# Reading a nanobody interface on a DUF493 protein

Target, a DUF493 domain-containing protein from Cytophagales: MSDNFEAFKKKLDDQHDWPTDYLFKFIVPKSRETEVCDFLPKQKIKIKESKKGNYVSVSAMIEMNSSEEVMGIYEKAHKIEGLIAL

Starting binder, a 119-residue nanobody: EVQLVESGGGLVQPGGSLRLSCAASGRTLSRYNMGWFRQAPGQEREFVALIKKIDGKTDYSDSAKGRFTISRDNAKNTVYLQMNSLKPEDTGVYFCAALDDGLTRVDYWGQGTQVTVSS

Backbone model:
Amino acid sequence: MSDNFEAFKKKLDDQHDWPTDYLFKFIVPKSRETEVCDFLPKQKIKIKESKKGNYVSVSAMIEMNSSEEVMGIYEKAHKIEGLIAL
Amino acid sequence: EVQLVESGGGLVQPGGSLRLSCAASGRTLSRYNMGWFRQAPGQEREFVALIKKIDGKTDYSDSAKGRFTISRDNAKNTVYLQMNSLKPEDTGVYFCAALDDGLTRVDYWGQGTQVTVSS
Repeated sequence: MSDNFEAFKKKLDDQHDWPTDYLFKFIVPKSRETEVCDFLPKQKIKIKESKKGNYVSVSAMIEMNSSEEVMGIYEKAHKIEGLIAL
Repeated sequence: EVQLVESGGGLVQPGGSLRLSCAASGRTLSRYNMGWFRQAPGQEREFVALIKKIDGKTDYSDSAKGRFTISRDNAKNTVYLQMNSLKPEDTGVYFCAALDDGLTRVDYWGQGTQVTVSS
């Protein structure tokens, strides 16, 4: 199995007592930030834009019930080409 | 665990140059996409530059294009940011980051190095 996923999952479980509020922060190519709404509730999303930047900052504070739930969000976010999760 | 230590920051006049270094220990940098981010006081941390592990392709923020160059030396386990034509708006703490290629998430941050561009 991928050691990257298992190592990250263990880190999440070590650092958090579920359920907890979890801060997602993404750097997303301009014009693709609305795709984040496909997997995070729109009313919880904050977007910070720059007039000259080719990326936007997208963040959301969401209650997560487990590391598996968090990993699921990152897996969906990964499908957005050019996205960087912070 | 990976530890990242940035160096090369300092005070420089507008138009000047600095070369930042990010030395890694614990694991080889060849396993990671590597990036530079910066943060001015009271601001969100922002993307500056990325270099991919597999093909070495680079990407830059619009503010960095044409002025900054990211590079890596896997033999020295070090990543660099060459910063030319520096402007006061480049002032901030610069952070090295190691990104997991499976999730495109920053796994490790350095402690940061201060860059101040001021006359």

The site spans target helix residues, including N4, F8, Y74 and H78, strand residues such as K48 and Y55, and the C-terminal stretch I84, A85 and L86. The binder meets it mainly through its CDR3 loop and framework. Numbering is sequential along each chain, not by an antibody scheme. All structures and binding outcomes here are computed, not measured.

Each step makes replacements in the current lead, the best binder so far, and is judged against it.

## CDR3 and the target's helices

Problem: Binder L103 packs against target F8, M71, Y74 and E75, and binder R105 against target F8, Y74 and A85. Do L to W at position 103 and R to E at position 105 tighten or loosen the modelled complex?

Solution: They loosen it, and the pair is dropped. No reliable pose emerges. Extra bulk or reversed charge could be responsible.

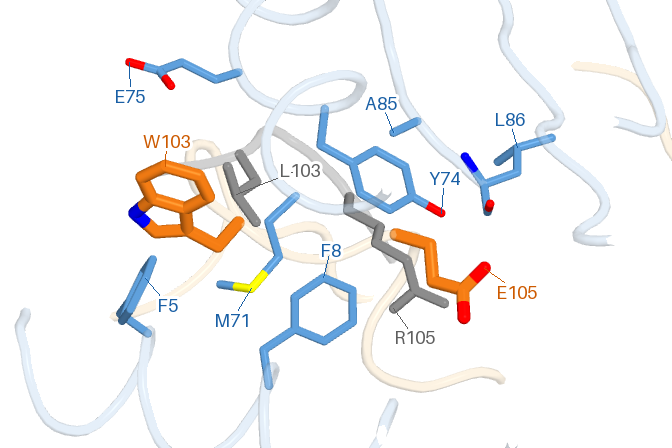
L to W at 103 and R to E at 105 near target F8, M71 and Y74, with old side chains gray, new ones orange and target residues blue. Throughout, dashed lines are the polar contacts of just the one model drawn; the text follows the consensus of the predictions, so the two can differ.

Problem: Binder D107 grazes target K11. Does D to F at position 107 improve or worsen predicted binding?

Solution: Neither; it looks neutral, and the lead stands. F107 packs against target N4, A7 and F8 and makes a backbone hydrogen bond with K11, yet these contacts bring no clear gain.

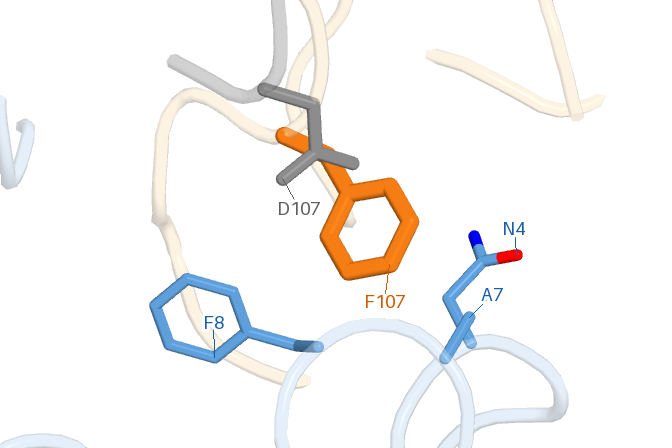
D to F at 107 beside target N4, A7 and F8.

Problem: Binder T104 pairs backbone to backbone with target A85. Would you keep or drop T to S at position 104?

Solution: Keep it; predicted binding improves, making this the current lead. S104 retains the pairing and hydrogen bonds to target H78, although binder F37 and D100 lose contacts. Shedding the methyl group may let the hydroxyl reach the histidine.

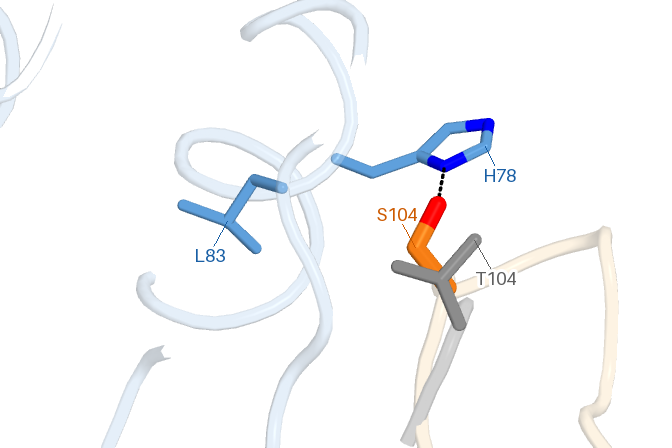
T to S at 104 beside target H78 and L83.

Problem: Binder S104 bonds to target H78 and A85, while binder Y108 has no steady contact. Do S to D at position 104 and Y to P at position 108 affect binding at all?

Solution: Yes, they greatly weaken predicted binding and are discarded. The pose becomes uncertain. Burying a carboxylate may be costly, or proline may distort the loop's base.

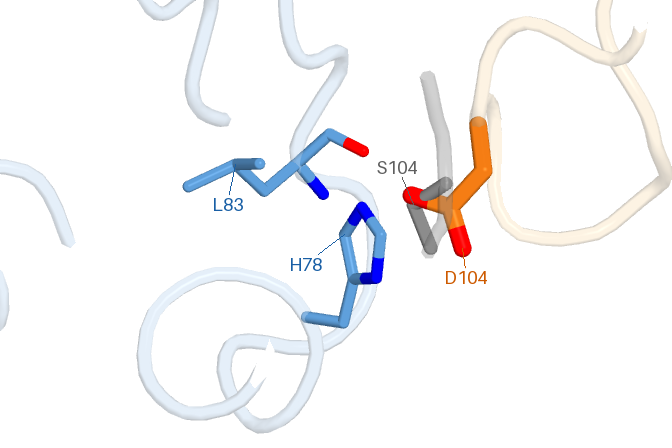
S to D at 104 beside target H78 and L83.

Problem: Binder G102 brushes target H78, and binder R105 lies against target F8, Y74 and A85. With G to N at position 102 and R to Y at position 105, should we expect improvement?

Solution: No, expect a decline, so the lead stays. With no dependable pose, contacts cannot explain it. The loop may need glycine's flexibility or arginine's long, pliable chain.

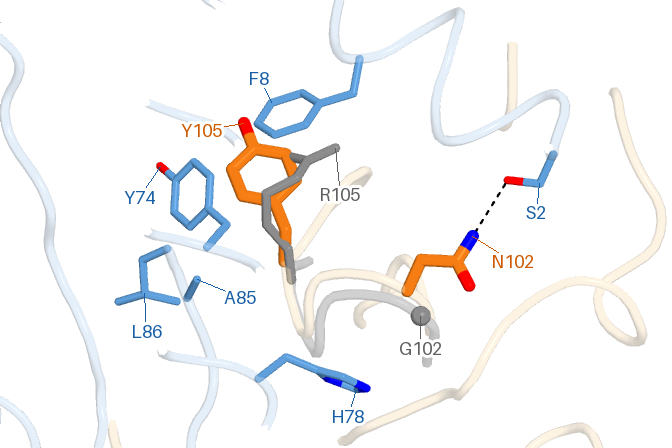
G to N at 102 and R to Y at 105 near target F8, Y74 and H78.

Problem: Binder S104 bonds to target H78 and A85, and binder D107 now skims target N4. Do S to M at position 104 and D to N at position 107 give a binder at least as good as the current lead?

Solution: Yes, it is predicted to surpass the lead and takes over. M104 packs against target H78 and keeps the backbone pairing, N107 has no steady partner, and binder F37 regains target L86. Either the packing or the removal of charge could help.

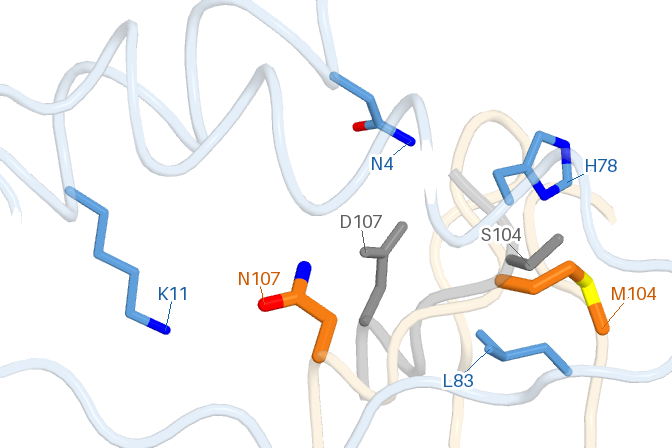
S to M at 104 and D to N at 107 near target N4, K11 and H78.

## CDR1 and the flanks of CDR3

Problem: Binder L29 has no steady target contact, and binder D100 grazes target N4. Do L to I at position 29 and D to P at position 100 tighten or loosen the modelled complex?

Solution: They loosen it and are dropped. Neither new residue holds the target, and the pose shifts, separating binder L103 from target Y74 and binder M104 from target H78. Proline may reshape CDR3, though its effect is not isolated.

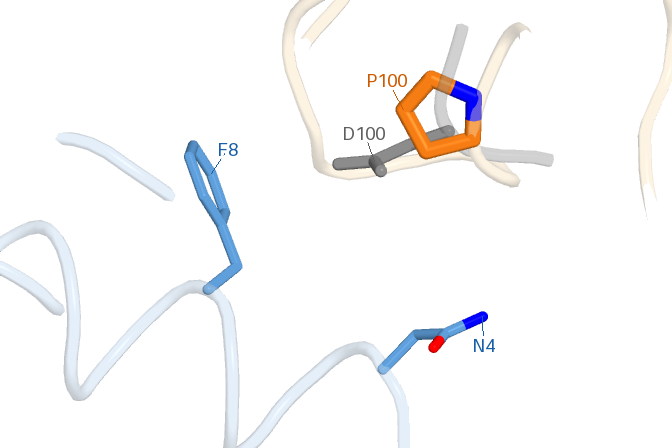
D to P at 100 near target N4 and F8.

Problem: Binder R105 packs against target F8, Y74 and A85, whose backbone also pairs with binder V106. Do R to K at position 105 and V to F at position 106 improve or worsen predicted binding?

Solution: They worsen it sharply, and the lead holds. No trustworthy pose remains. Lysine keeps the charge but lacks arginine's flat guanidinium group, and phenylalanine may crowd the paired backbones.

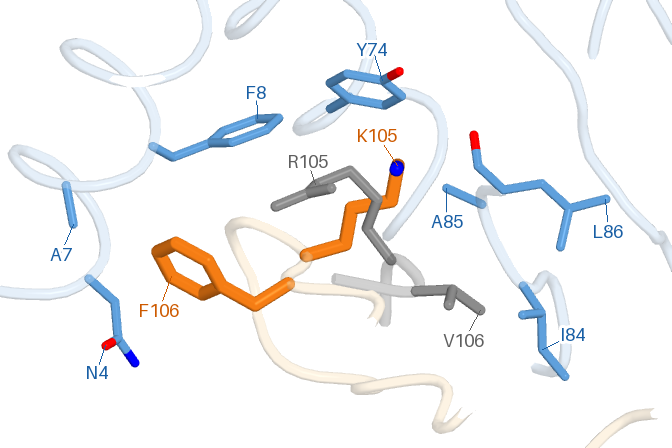
R to K at 105 and V to F at 106 near target F8, Y74 and A85.

Problem: Binder L99 rests on target I84, and binder D100 brushes target N4. Would you keep or drop L to P at position 99 with D to E at position 100?

Solution: Drop them; predicted binding suffers badly. The binder has no reliable placement. Proline may disrupt the start of CDR3, but the longer acid could also contribute.

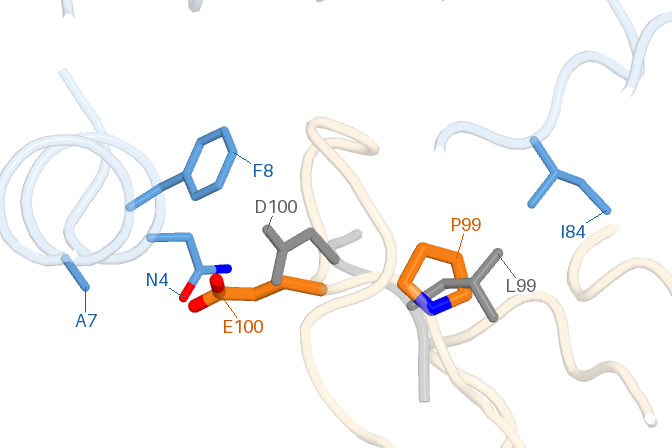
L to P at 99 and D to E at 100 near target N4 and I84.

Problem: Binder G102 and V106 make backbone hydrogen bonds with target H78 and A85, respectively. Do G to I at position 102 and V to I at position 106 affect binding at all?

Solution: Yes, they weaken predicted binding and are rejected. Both bonds survive, I102 reaches target S2, and I106 packs against target I84 and L86. Binder F37 loses target L86, so the added bulk may displace existing packing.

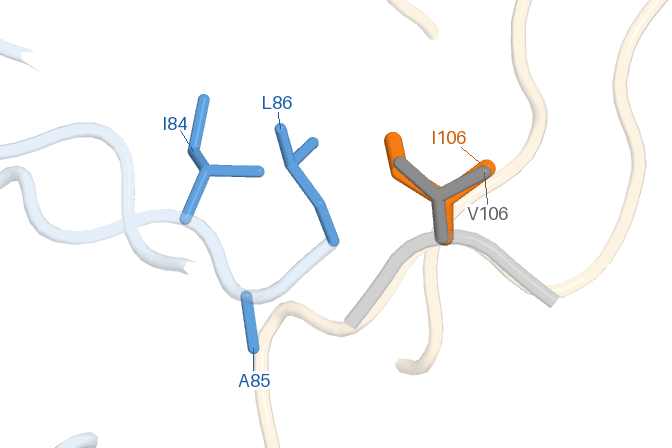
V to I at 106 beside target I84, A85 and L86.

Problem: Binder Y32 has no steady target contact. With Y to F at position 32, should we expect improvement?

Solution: No, expect no meaningful change, and Y32 stays. F32 also finds no partner, suggesting that the hydroxyl matters little here.

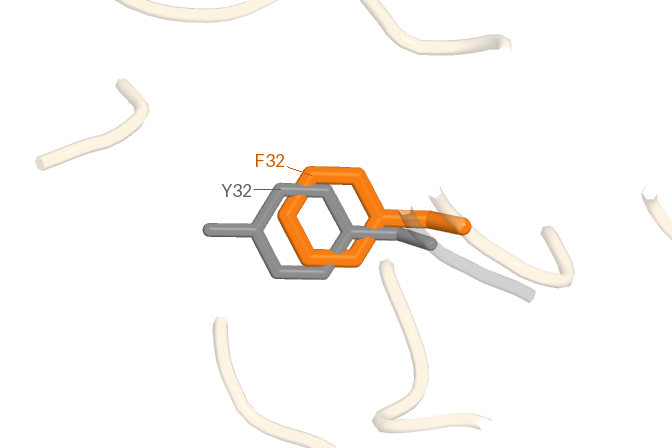
Y to F at 32, with no target residue near enough to draw.

Problem: Binder R31 just reaches target N4. Does R to N at position 31 give a binder at least as good as the current lead?

Solution: Yes, it roughly matches the lead in the prediction, without displacing it. N31 has no steady contact, so the glancing touch probably contributes little.

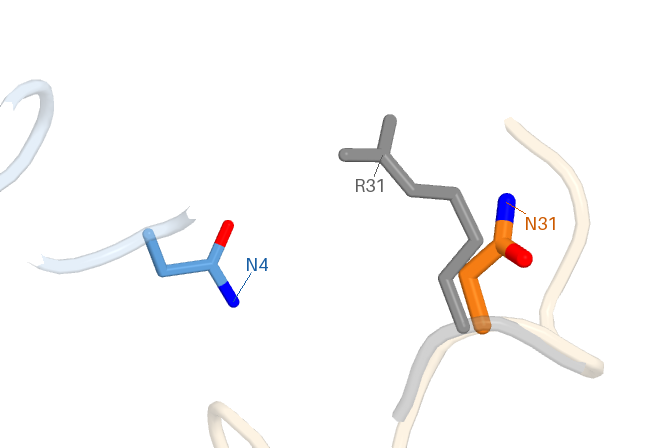
R to N at 31 near target N4.

## CDR3 along the target's C-terminal stretch

Problem: Binder L99 packs against target I84, while binder M104 lies on target H78 and pairs with A85. Do L to M at position 99 and M to V at position 104 tighten or loosen the modelled complex?

Solution: They loosen it and are set aside. M99 only grazes target I84, and V104 meets target F8 instead of H78 and A85. Valine branches near the backbone, like the original threonine, which may suit this position poorly.

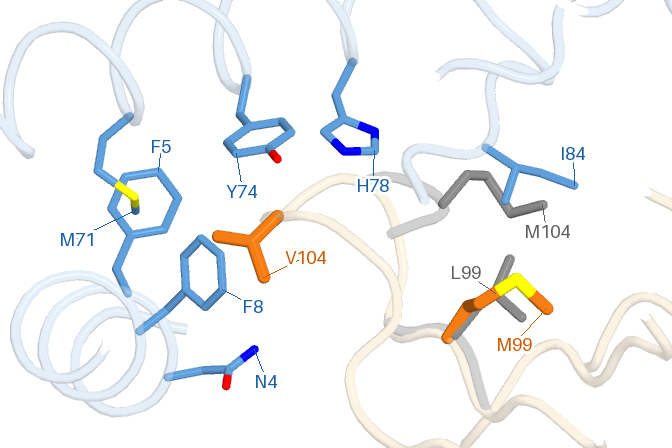
L to M at 99 and M to V at 104 near target F8, H78 and I84, with the old binder laid onto the new pose.

Problem: Binder L103 packs against target Y74 and E75, and binder R105 against target F8, Y74 and A85. Do L to S at position 103 and R to N at position 105 improve or worsen predicted binding?

Solution: They worsen it, so the lead remains. N105 keeps those partners and adds target L86, but S103 only brushes target N4 and H78. The pose shifts, and binder M104 leaves target A85 for F8, M71 and Y74, perhaps filling space that leucine vacates.

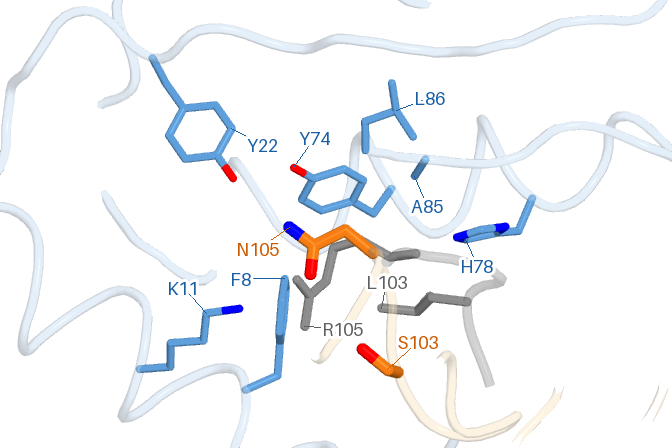
L to S at 103 and R to N at 105 near target F8, Y74 and H78.

Problem: Binder L99 contacts target I84, and binder M104 contacts target H78 and A85. Would you keep or drop L to V at position 99 with M to S at position 104?

Solution: Keep them; predicted binding improves, giving a new lead. V99 grazes target I84, S104 hydrogen bonds to target H78 while pairing with A85, and binder D100 bonds to target N4. Serine's earlier exchange for methionine also came with a second replacement, so neither step settles which is preferable.

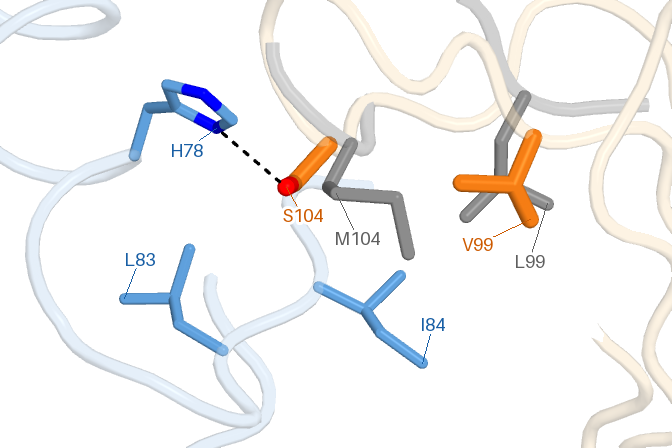
L to V at 99 and M to S at 104 near target H78, L83 and I84.

Problem: Binder V99 lightly touches target I84. Does V to I at position 99 affect binding at all?

Solution: Not really; it is predicted to be neutral, and valine stays. I99 packs against target I84, so closer contact here apparently adds little.

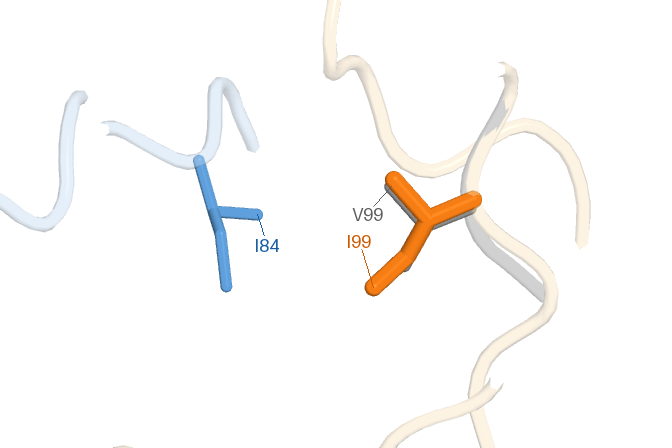
V to I at 99 beside target I84.

Problem: Binder N107 has no steady target contact. With N to F at position 107, should we expect improvement?

Solution: Yes, improvement is expected, and this becomes the lead. F107 packs against target N4 and F8 and makes a backbone hydrogen bond with K11. Binder R105 gains a hydrogen bond to target Y74 and packing on L86. Phenylalanine was neutral in the starting binder, so its benefit may depend on the changes at 99 and 104, or on replacing N rather than D.

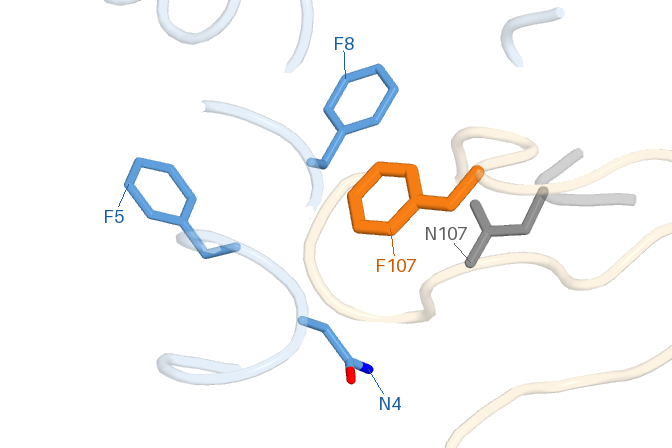
N to F at 107 beside target N4, F5 and F8.

## What this target wants

The best design carries L to V at position 99, T to S at position 104 and D to F at position 107. It is predicted to bind far better than the start, with a confidently modelled interface.

Final binder: EVQLVESGGGLVQPGGSLRLSCAASGRTLSRYNMGWFRQAPGQEREFVALIKKIDGKTDYSDSAKGRFTISRDNAKNTVYLQMNSLKPEDTGVYFCAAVDDGLSRVFYWGQGTQVTVSS

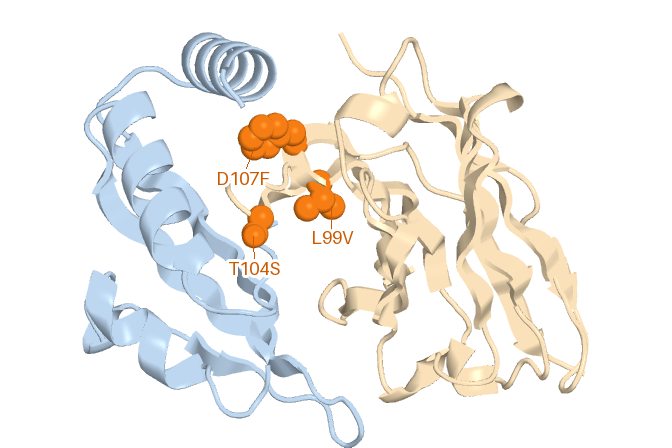
The final complex, with the target pale blue, the binder pale orange and side chains that differ from the start as orange spheres.

The predictions favor a CDR3 whose backbone pairs with target A85 through positions 104 and 106. Binder 104 does best with an unbranched, uncharged side chain that meets target H78, either serine or methionine. Binder 99 accepts valine or isoleucine beside target I84, and in the final loop an aromatic ring at 107 suits target N4 and F8.

They also favor retaining binder L103 against target M71, Y74 and E75, and binder R105 against target F8, Y74 and L86, along with G102 and V106. Every variant altering these four fares worse, although always through paired replacements. The unvaried framework supplies hydrophobic support, with binder F37, F47 and W109 covering target Y55, I84 and L86.

Avoid proline at binder 99, 100 or 108, an acid at 104 or 105, and extra bulk at 102, 103 or 106, with the same caution about pairs. Added contacts alone do not ensure better predicted binding.